# An antibody Fv on the amino-terminal edge and arginine-rich helix of a bacterial nucleotidyl transferase domain

## The target surface

The surface covered by the binder combines an exposed amino-terminal strand with a neighboring helix that is unusually rich in arginine. Leucine and phenylalanine side chains give part of that helix a greasy character, and a few acidic residues lie toward the edge of the site. A binder therefore meets strong positive charge, nonpolar patches and open strand backbone side by side. The target is a polymerase nucleotidyl transferase domain-containing protein from bacteria, and the sequence used may be one domain of it.

Target sequence: MERGTLGSRGERYNQHGDAMSNPAEVLAVLAGHLPELHTHAVSGLWVFGSAARGELRPDSDVDVLVEFDRPVSLFEFSRLRRRLEHLLGRRVDLVTRDALKPQMRERILNEAVRAA

The binder is an antibody Fv, a heavy-chain variable domain paired with a light-chain variable domain.

Starting binder, heavy chain then light chain: VH: EVQLVESGGGLVQPGGSLRLSCAASGFTFDDYEMNWVRQAPGKGLEWVSYITSSGSMTYYADSVKGRFTISRDNAKNSLYLQMNSLRAEDTAVYYCARAEVYYDDYLTYEYLSYWGQGTLVTVSS VL: DIVMTQSPLSLPVTPGEPASISCRSSQSLLVDDGNSLLDWYLQKPGQSPQLLIYLVSNRYSGVPDRFSGSGSGTDFTLKISRVEAEDVGVYYCMQNLKTITFGQGTRLEIK

Residues were numbered sequentially along each chain, not by an antibody scheme. All structures and all effects on binding described here were computed by prediction models; none was measured in a laboratory. Each step placed one or more substitutions on the running best, which was replaced only when the new design was predicted to be better.

## Heavy-chain CDR-H2 and the arginine cluster

The first step combined heavy-chain Ser53Asp/Ser54Arg in CDR-H2 with heavy-chain Leu107Ile in CDR-H3. The starting design had no reliable predicted pose, so the contacts of the old residues could not be stated. Predicted affinity was higher, and the triple change became the running best. In the new model, heavy-chain Asp53 formed salt bridges with target Arg81, Arg82 and Arg91. Heavy-chain Arg54 paired with target Asp61, though it also sat near the like charges of Arg81 and Arg91, and Ile107 only grazed target Arg83. Opposite charges probably helped, but the substitutions were not separated.

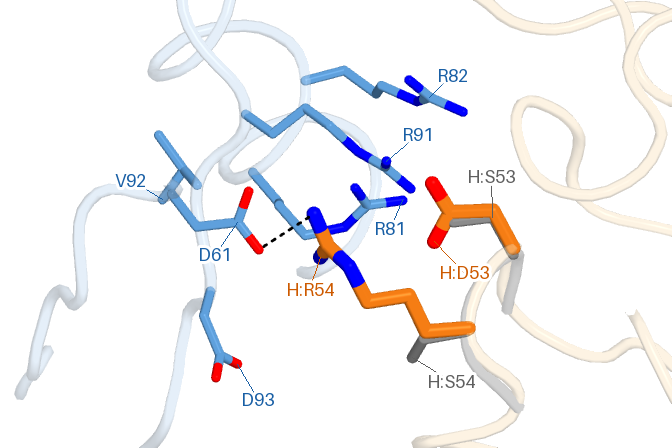
Heavy-chain Ser53Asp and Ser54Arg near target Asp61, Arg81, Arg82, Arg91, Val92 and Asp93, with the old binder laid onto the new pose; old side chains are gray, new ones orange and target residues blue. Only one of the repeated predictions is pictured each time, with dashes for its possible hydrogen bonds; only those that persist from model to model count as bonds in the text.

The next step paired heavy-chain Tyr59Arg in CDR-H2 with light-chain Leu37Phe in CDR-L1. Tyr59 had rested against target Leu74, while Leu37 had made only slight contact with target Arg79. Predicted affinity was essentially unchanged, and the running best stayed in place. Heavy-chain Arg59 still lay against Leu74, and light-chain Phe37 now packed against Arg79. Elsewhere, heavy-chain Asp31 gained a salt bridge with target Arg91, but heavy-chain Tyr102 and Asp105 lost their packing on target Arg3 and Met1. These gains and losses may have offset one another.

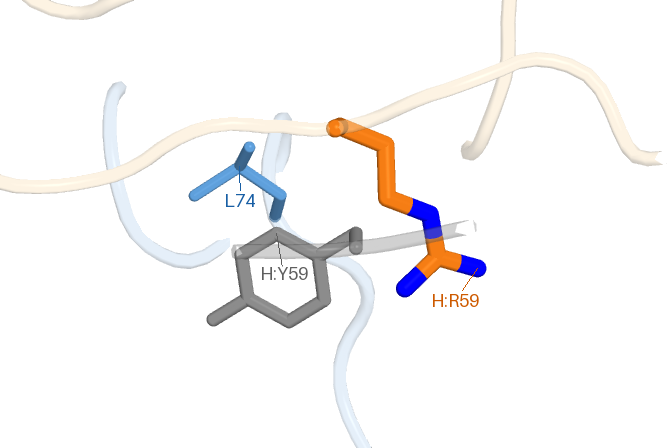
Heavy-chain Tyr59Arg near target Leu74.

## CDR-H1, CDR-H3 and the light chain around the amino-terminal strand

Heavy-chain Asp30Phe in CDR-H1, heavy-chain Asp104Ser in CDR-H3 and light-chain Tyr54Arg in the framework were then tried together. Asp30 had made a hydrogen bond to target Arg91 through its own backbone. Asp104 had packed on target Met1 and made a backbone hydrogen bond to target Arg83, while light-chain Tyr54 had hardly met target Arg3. The combination was computed to be strongly unfavorable and was not carried forward. No reliable pose remained, so the new contacts are unknown. Removing acidic groups and adding a basic one beside an arginine-rich surface may have contributed, but no single substitution can be blamed.

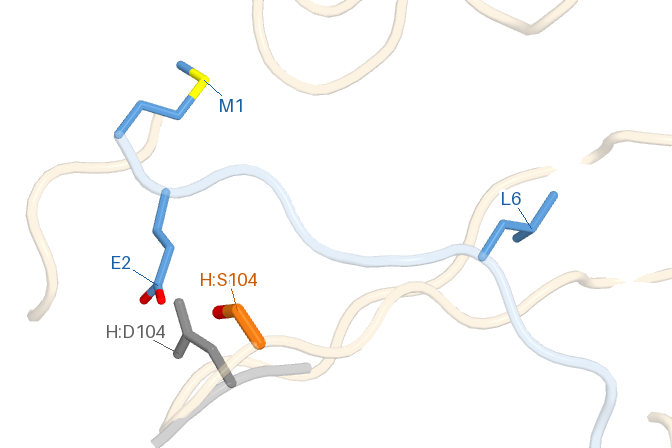
Heavy-chain Asp104Ser near target Met1, Glu2 and Leu6.

Light-chain Thr99Ser, in CDR-L3, came next as a single substitution. The threonine had touched target Phe75 only lightly. The variant was expected to be a stronger binder and became the running best. Yet light-chain Ser99 touched Phe75 just as lightly, and no other contact changed. The modelled contacts therefore do not explain the gain.

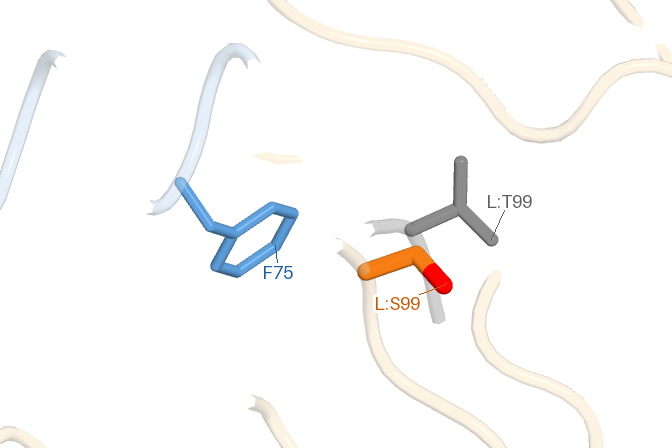
Light-chain Thr99Ser near target Phe75.

The following step made one substitution in CDR-H3, heavy-chain Val101Ser. Val101 had shared a backbone-to-backbone hydrogen bond with target Leu6, and its side chain had packed on Leu6 and Arg82. Predicted affinity fell sharply, so valine was retained. Ser101 kept the backbone bond and gained a hydrogen bond to target Arg82, but its packing was gone. Heavy-chain Thr108 also lost its contacts with target Arg83, even as heavy-chain Asp104 gained a salt bridge with Arg3. A likely reason is that the small, polar serine could not replace valine's nonpolar contact.

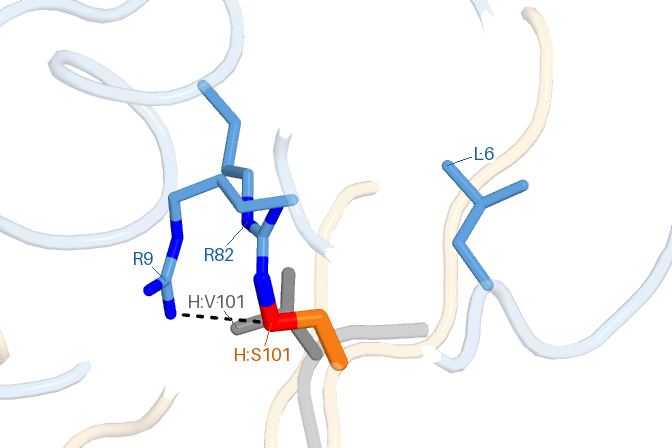
Heavy-chain Val101Ser near target Leu6, Arg9 and Arg82, with the old binder laid onto the new pose.

Heavy-chain Asp30Ser then returned to CDR-H1, at a position where the aspartate had only brushed target Arg91. Predicted affinity held steady, and the running best was kept. Ser30 brushed the same arginine, while light-chain Lys98 came near the like charge of target Arg70. With so little contact before or after, the side chain at position 30 probably mattered little here.

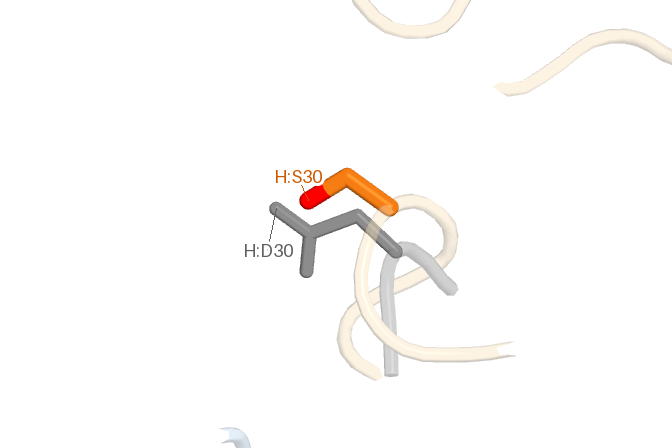
Heavy-chain Asp30Ser, with no target residue close enough to be drawn.

In the next step, light-chain Leu97Pro changed CDR-L3. Leu97 had contributed a hydrogen bond from its backbone to target Arg79. The variant was expected to be a weaker binder and was set aside. Pro97 nevertheless kept the backbone bond to Arg79, and heavy-chain Asp31 even gained a hydrogen bond to target Ser8. The listed contacts do not account for the loss.

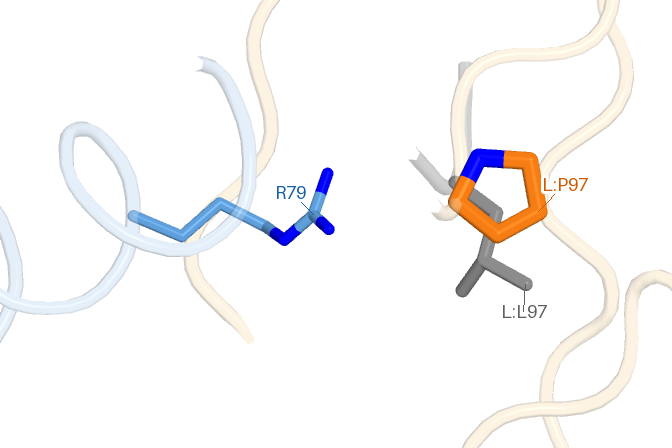
Light-chain Leu97Pro near target Arg79.

## CDR-H2, CDR-H3 and CDR-L3 across the helix

Heavy-chain Arg54Tyr and light-chain Ser99Ile were introduced together. Heavy-chain Arg54 had held a salt bridge with target Asp61 despite lying near the like charge of Arg91, and light-chain Ser99 had lightly touched target Phe75. Predicted affinity dropped steeply, and neither substitution was retained. The model no longer gave a dependable pose. Tyrosine carries no positive charge to pair with Asp61, which may explain part of the loss, although the light-chain substitution could also have contributed.

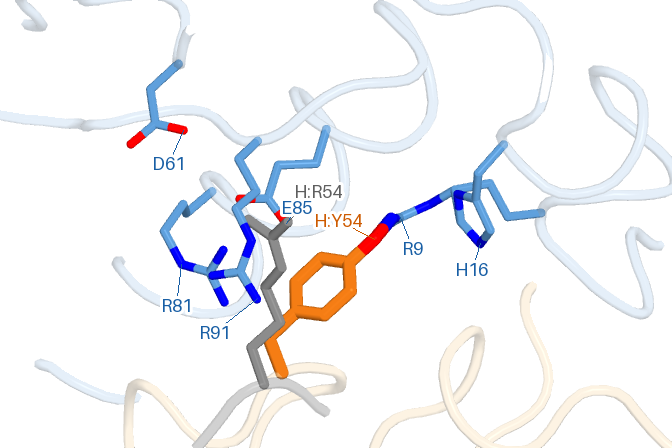
Heavy-chain Arg54Tyr near target Arg9, His16, Asp61, Arg81, Glu85 and Arg91.

Heavy-chain Val101Ser was tried again, this time with heavy-chain Glu110Asn, also in CDR-H3. Val101 still had its backbone pairing with target Leu6 and its packing on Leu6 and Arg82; Glu110 had only skimmed target Ser78 and Arg82. The pair was computed to be unfavorable, leaving the running best as it was. Ser101 formed a hydrogen bond to Arg82 but lost the backbone link to Leu6, and Asn110 had no steady target contact. Heavy-chain Thr108 lost its hydrogen bond to target Arg83 as well. Loss of valine's nonpolar packing again offers a plausible reason, though this pair does not isolate it.

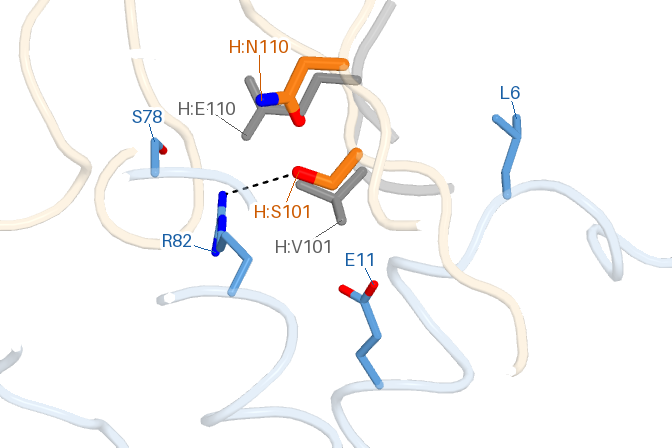
Heavy-chain Val101Ser and Glu110Asn near target Leu6, Glu11, Ser78 and Arg82.

A single CDR-H2 substitution followed, heavy-chain Thr52Pro, where threonine had made marginal contact with target Arg81. Predicted affinity did not move appreciably, and threonine stayed. Pro52 made the same marginal contact. Elsewhere, heavy-chain Tyr103 gained a hydrogen bond to target Gln15, Tyr106 packed on Met1 and Glu110 packed on Arg82. Why these additions brought no predicted gain is not clear from the contacts.

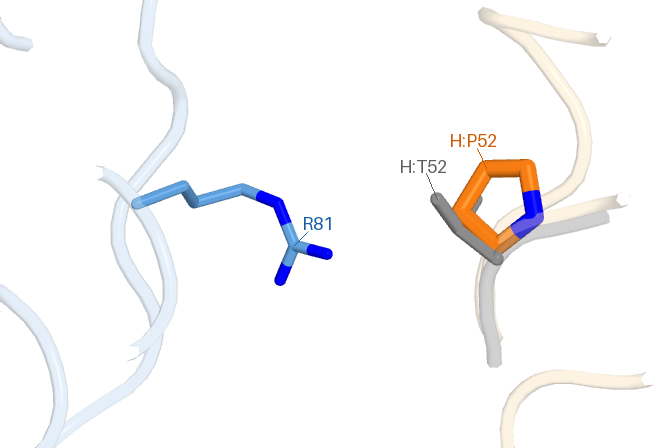
Heavy-chain Thr52Pro near target Arg81.

Heavy-chain Tyr106Met in CDR-H3 was next combined with light-chain Ile100Arg in CDR-L3. Tyr106 had made light contact with target Met1, Glu36 and Arg83, while light-chain Ile100 had packed on target Phe75. The design was expected to bind about as well as before, so it did not displace the running best. Met106 kept its light contacts with Glu36 and Arg83 but not with Met1. Light-chain Arg100 still packed on Phe75, joined there by light-chain Ser99. The long arginine side chain may have preserved enough of isoleucine's contact to balance the change.

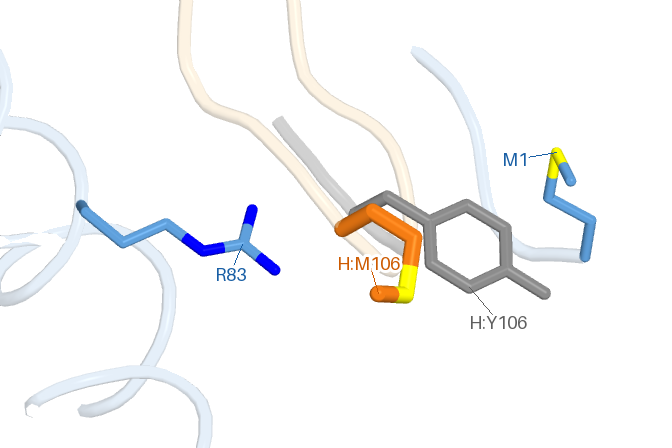
Heavy-chain Tyr106Met near target Met1 and Arg83.

## The Phe75 contact and CDR-H3

Heavy-chain Tyr50Phe in CDR-H2 and light-chain Asp32Asn in CDR-L1 made up the next step. Tyr50 had packed on target Phe75 and formed a hydrogen bond to Ser78; light-chain Asp32 had packed on target Thr39. Predicted affinity rose, and both substitutions entered the running best. Phe50 packed on both Phe75 and Ser78 without the hydrogen bond, and Asn32 still packed on Thr39. Heavy-chain Arg54 and light-chain Lys98 each lay near a like charge on the target, so not every change looked helpful. Phenylalanine suits a nonpolar, aromatic neighbor, but the pair leaves the source of the gain unresolved.

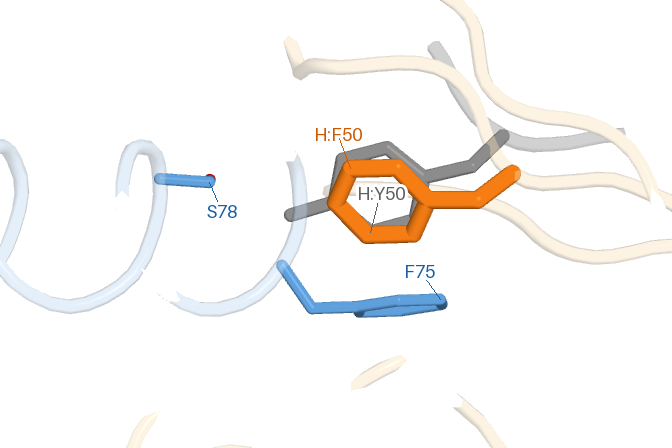
Heavy-chain Tyr50Phe near target Phe75 and Ser78.

Against this new background, heavy-chain Val101Ser was tested alone once more. Valine had the same backbone pairing with target Leu6 and the same packing on Leu6 and Arg82. The substitution was expected to give a weaker binder, and Val101 remained. Ser101 kept the backbone bond and gained a hydrogen bond to Arg82, but did not recover the packing. The new polar contact apparently did not compensate for the lost nonpolar one.

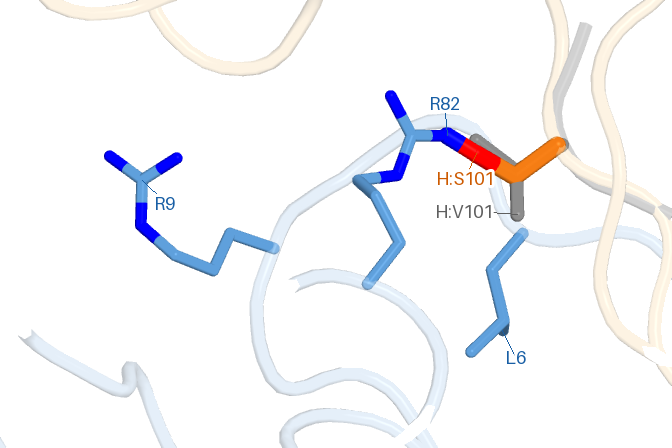
Heavy-chain Val101Ser near target Leu6, Arg9 and Arg82.

Heavy-chain Tyr103Trp/Glu110Asn then altered CDR-H3. Tyr103 had packed on target Arg3, Gly4, Thr5, Leu6 and His86 and shared a backbone-to-backbone hydrogen bond with Gly4, whereas Glu110 had barely reached Arg82. The pair was computed to be favorable and became the running best. Trp103 kept the Gly4 bond and much of the packing, exchanging Leu6 for Glu2 and Arg9. Asn110 had no steady contact. Heavy-chain Asp31 and Tyr32 now packed on Leu6, although side-chain hydrogen bonds from Asp31 and Asp105 to the target backbone were lost. Both tyrosine and tryptophan offered a large aromatic surface, so the contacts do not settle which substitution produced the gain.

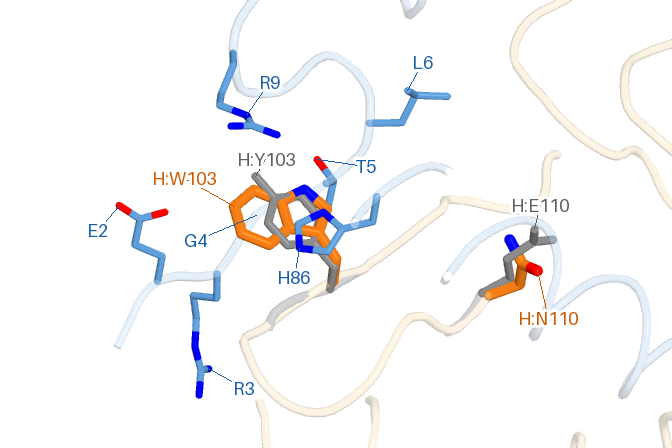
Heavy-chain Tyr103Trp and Glu110Asn near target Glu2, Arg3, Gly4, Thr5, Leu6, Arg9 and His86.

## The outer part of CDR-H2, and CDR-H1 beside CDR-H3

Heavy-chain Gly55Arg was a lone substitution in CDR-H2, at a glycine with no steady target contact. Predicted affinity was higher, and arginine was carried forward. Arg55 formed a salt bridge with target Asp93, while heavy-chain Phe50, Thr52 and Met57 all gained packing on target Leu74. Heavy-chain Asp31 lost its packing on Leu6, and heavy-chain Glu100 lost a hydrogen bond to Thr5. The new pairing of opposite charges is the most direct explanation.

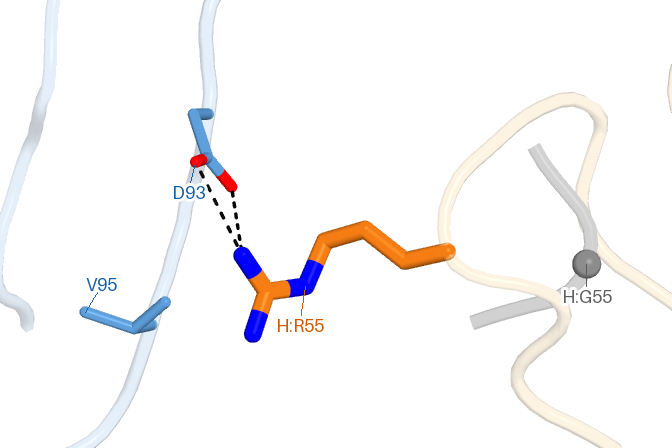
Heavy-chain Gly55Arg near target Asp93 and Val95, with the old binder laid onto the new pose.

Heavy-chain Tyr32Ser in CDR-H1 was then joined to heavy-chain Trp103Tyr in CDR-H3. Tyr32 had packed on target Leu6 and used its side chain for a hydrogen bond to the Leu6 backbone. Trp103 had packed on Glu2, Arg3, Gly4, Thr5, Arg12 and His86, alongside its backbone bond with Gly4. Predicted affinity was level with the running best, which was left unchanged. Ser32 only grazed Arg82, but Tyr103 kept the Gly4 bond and most of the packing, trading Arg12 for Leu6. New hydrogen bonds from heavy-chain Arg98, Glu100 and Asp105 to the amino-terminal segment may have offset what Tyr32 lost.

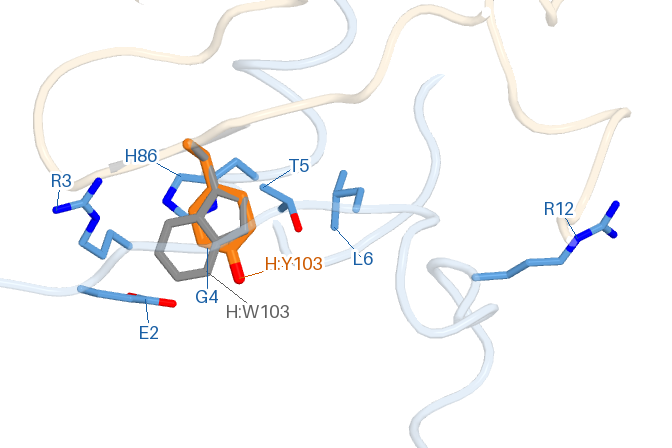
Heavy-chain Trp103Tyr near target Glu2, Arg3, Gly4, Thr5, Leu6, Arg12 and His86.

## The overall best design

The overall best was the design that gained heavy-chain Gly55Arg. It was predicted to be a far stronger binder than the starting design, and its modelled interface was confident.

Final binder, heavy chain then light chain: VH: EVQLVESGGGLVQPGGSLRLSCAASGFTFDDYEMNWVRQAPGKGLEWVSFITDRRSMTYYADSVKGRFTISRDNAKNSLYLQMNSLRAEDTAVYYCARAEVYWDDYITYNYLSYWGQGTLVTVSS VL: DIVMTQSPLSLPVTPGEPASISCRSSQSLLVNDGNSLLDWYLQKPGQSPQLLIYLVSNRYSGVPDRFSGSGSGTDFTLKISRVEAEDVGVYYCMQNLKSITFGQGTRLEIK

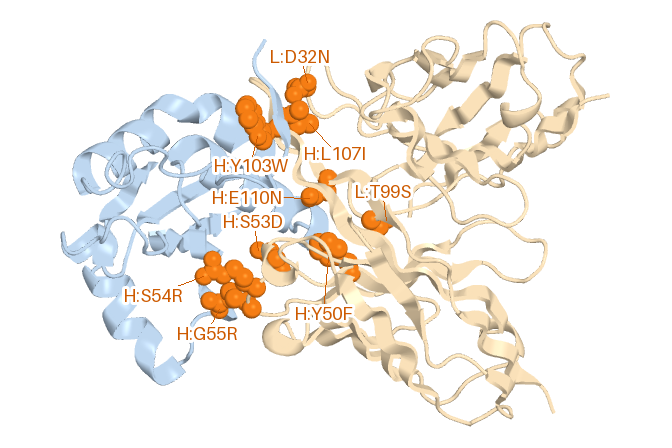
The whole final complex, with the target in pale blue, the binder in pale orange and the side chains that differ from the start as orange spheres.

## What this target wants from a binder

The predictions favored matching charge along heavy-chain CDR-H2. An acidic side chain at position 53 faced target Arg81, Arg82 and Arg91, while basic side chains at positions 54 and 55 met Asp61 and Asp93. The evidence was clearest for Arg55, which was tested alone; Asp53 and Arg54 arrived together, and the loss with Arg54Tyr was shared with a light-chain substitution.

Heavy-chain position 101 called for a nonpolar side chain against Leu6 and Arg82. Serine there was predicted to be worse every time, including twice on its own. Position 103 appeared to need a large aromatic residue over the amino-terminal strand, with no clear preference between tyrosine and tryptophan. Position 50 accommodated an aromatic residue against Phe75, and phenylalanine was part of a favorable pair.

In the light chain, serine at position 99 was favored over threonine for reasons the contacts did not show, and proline at position 97 was best avoided. Replacing heavy-chain Asp104 also looked risky, though that evidence came from a combined change. By contrast, heavy-chain positions 30 and 52 tolerated the single substitutions Asp30Ser and Thr52Pro, which makes them less promising places to seek a large predicted gain.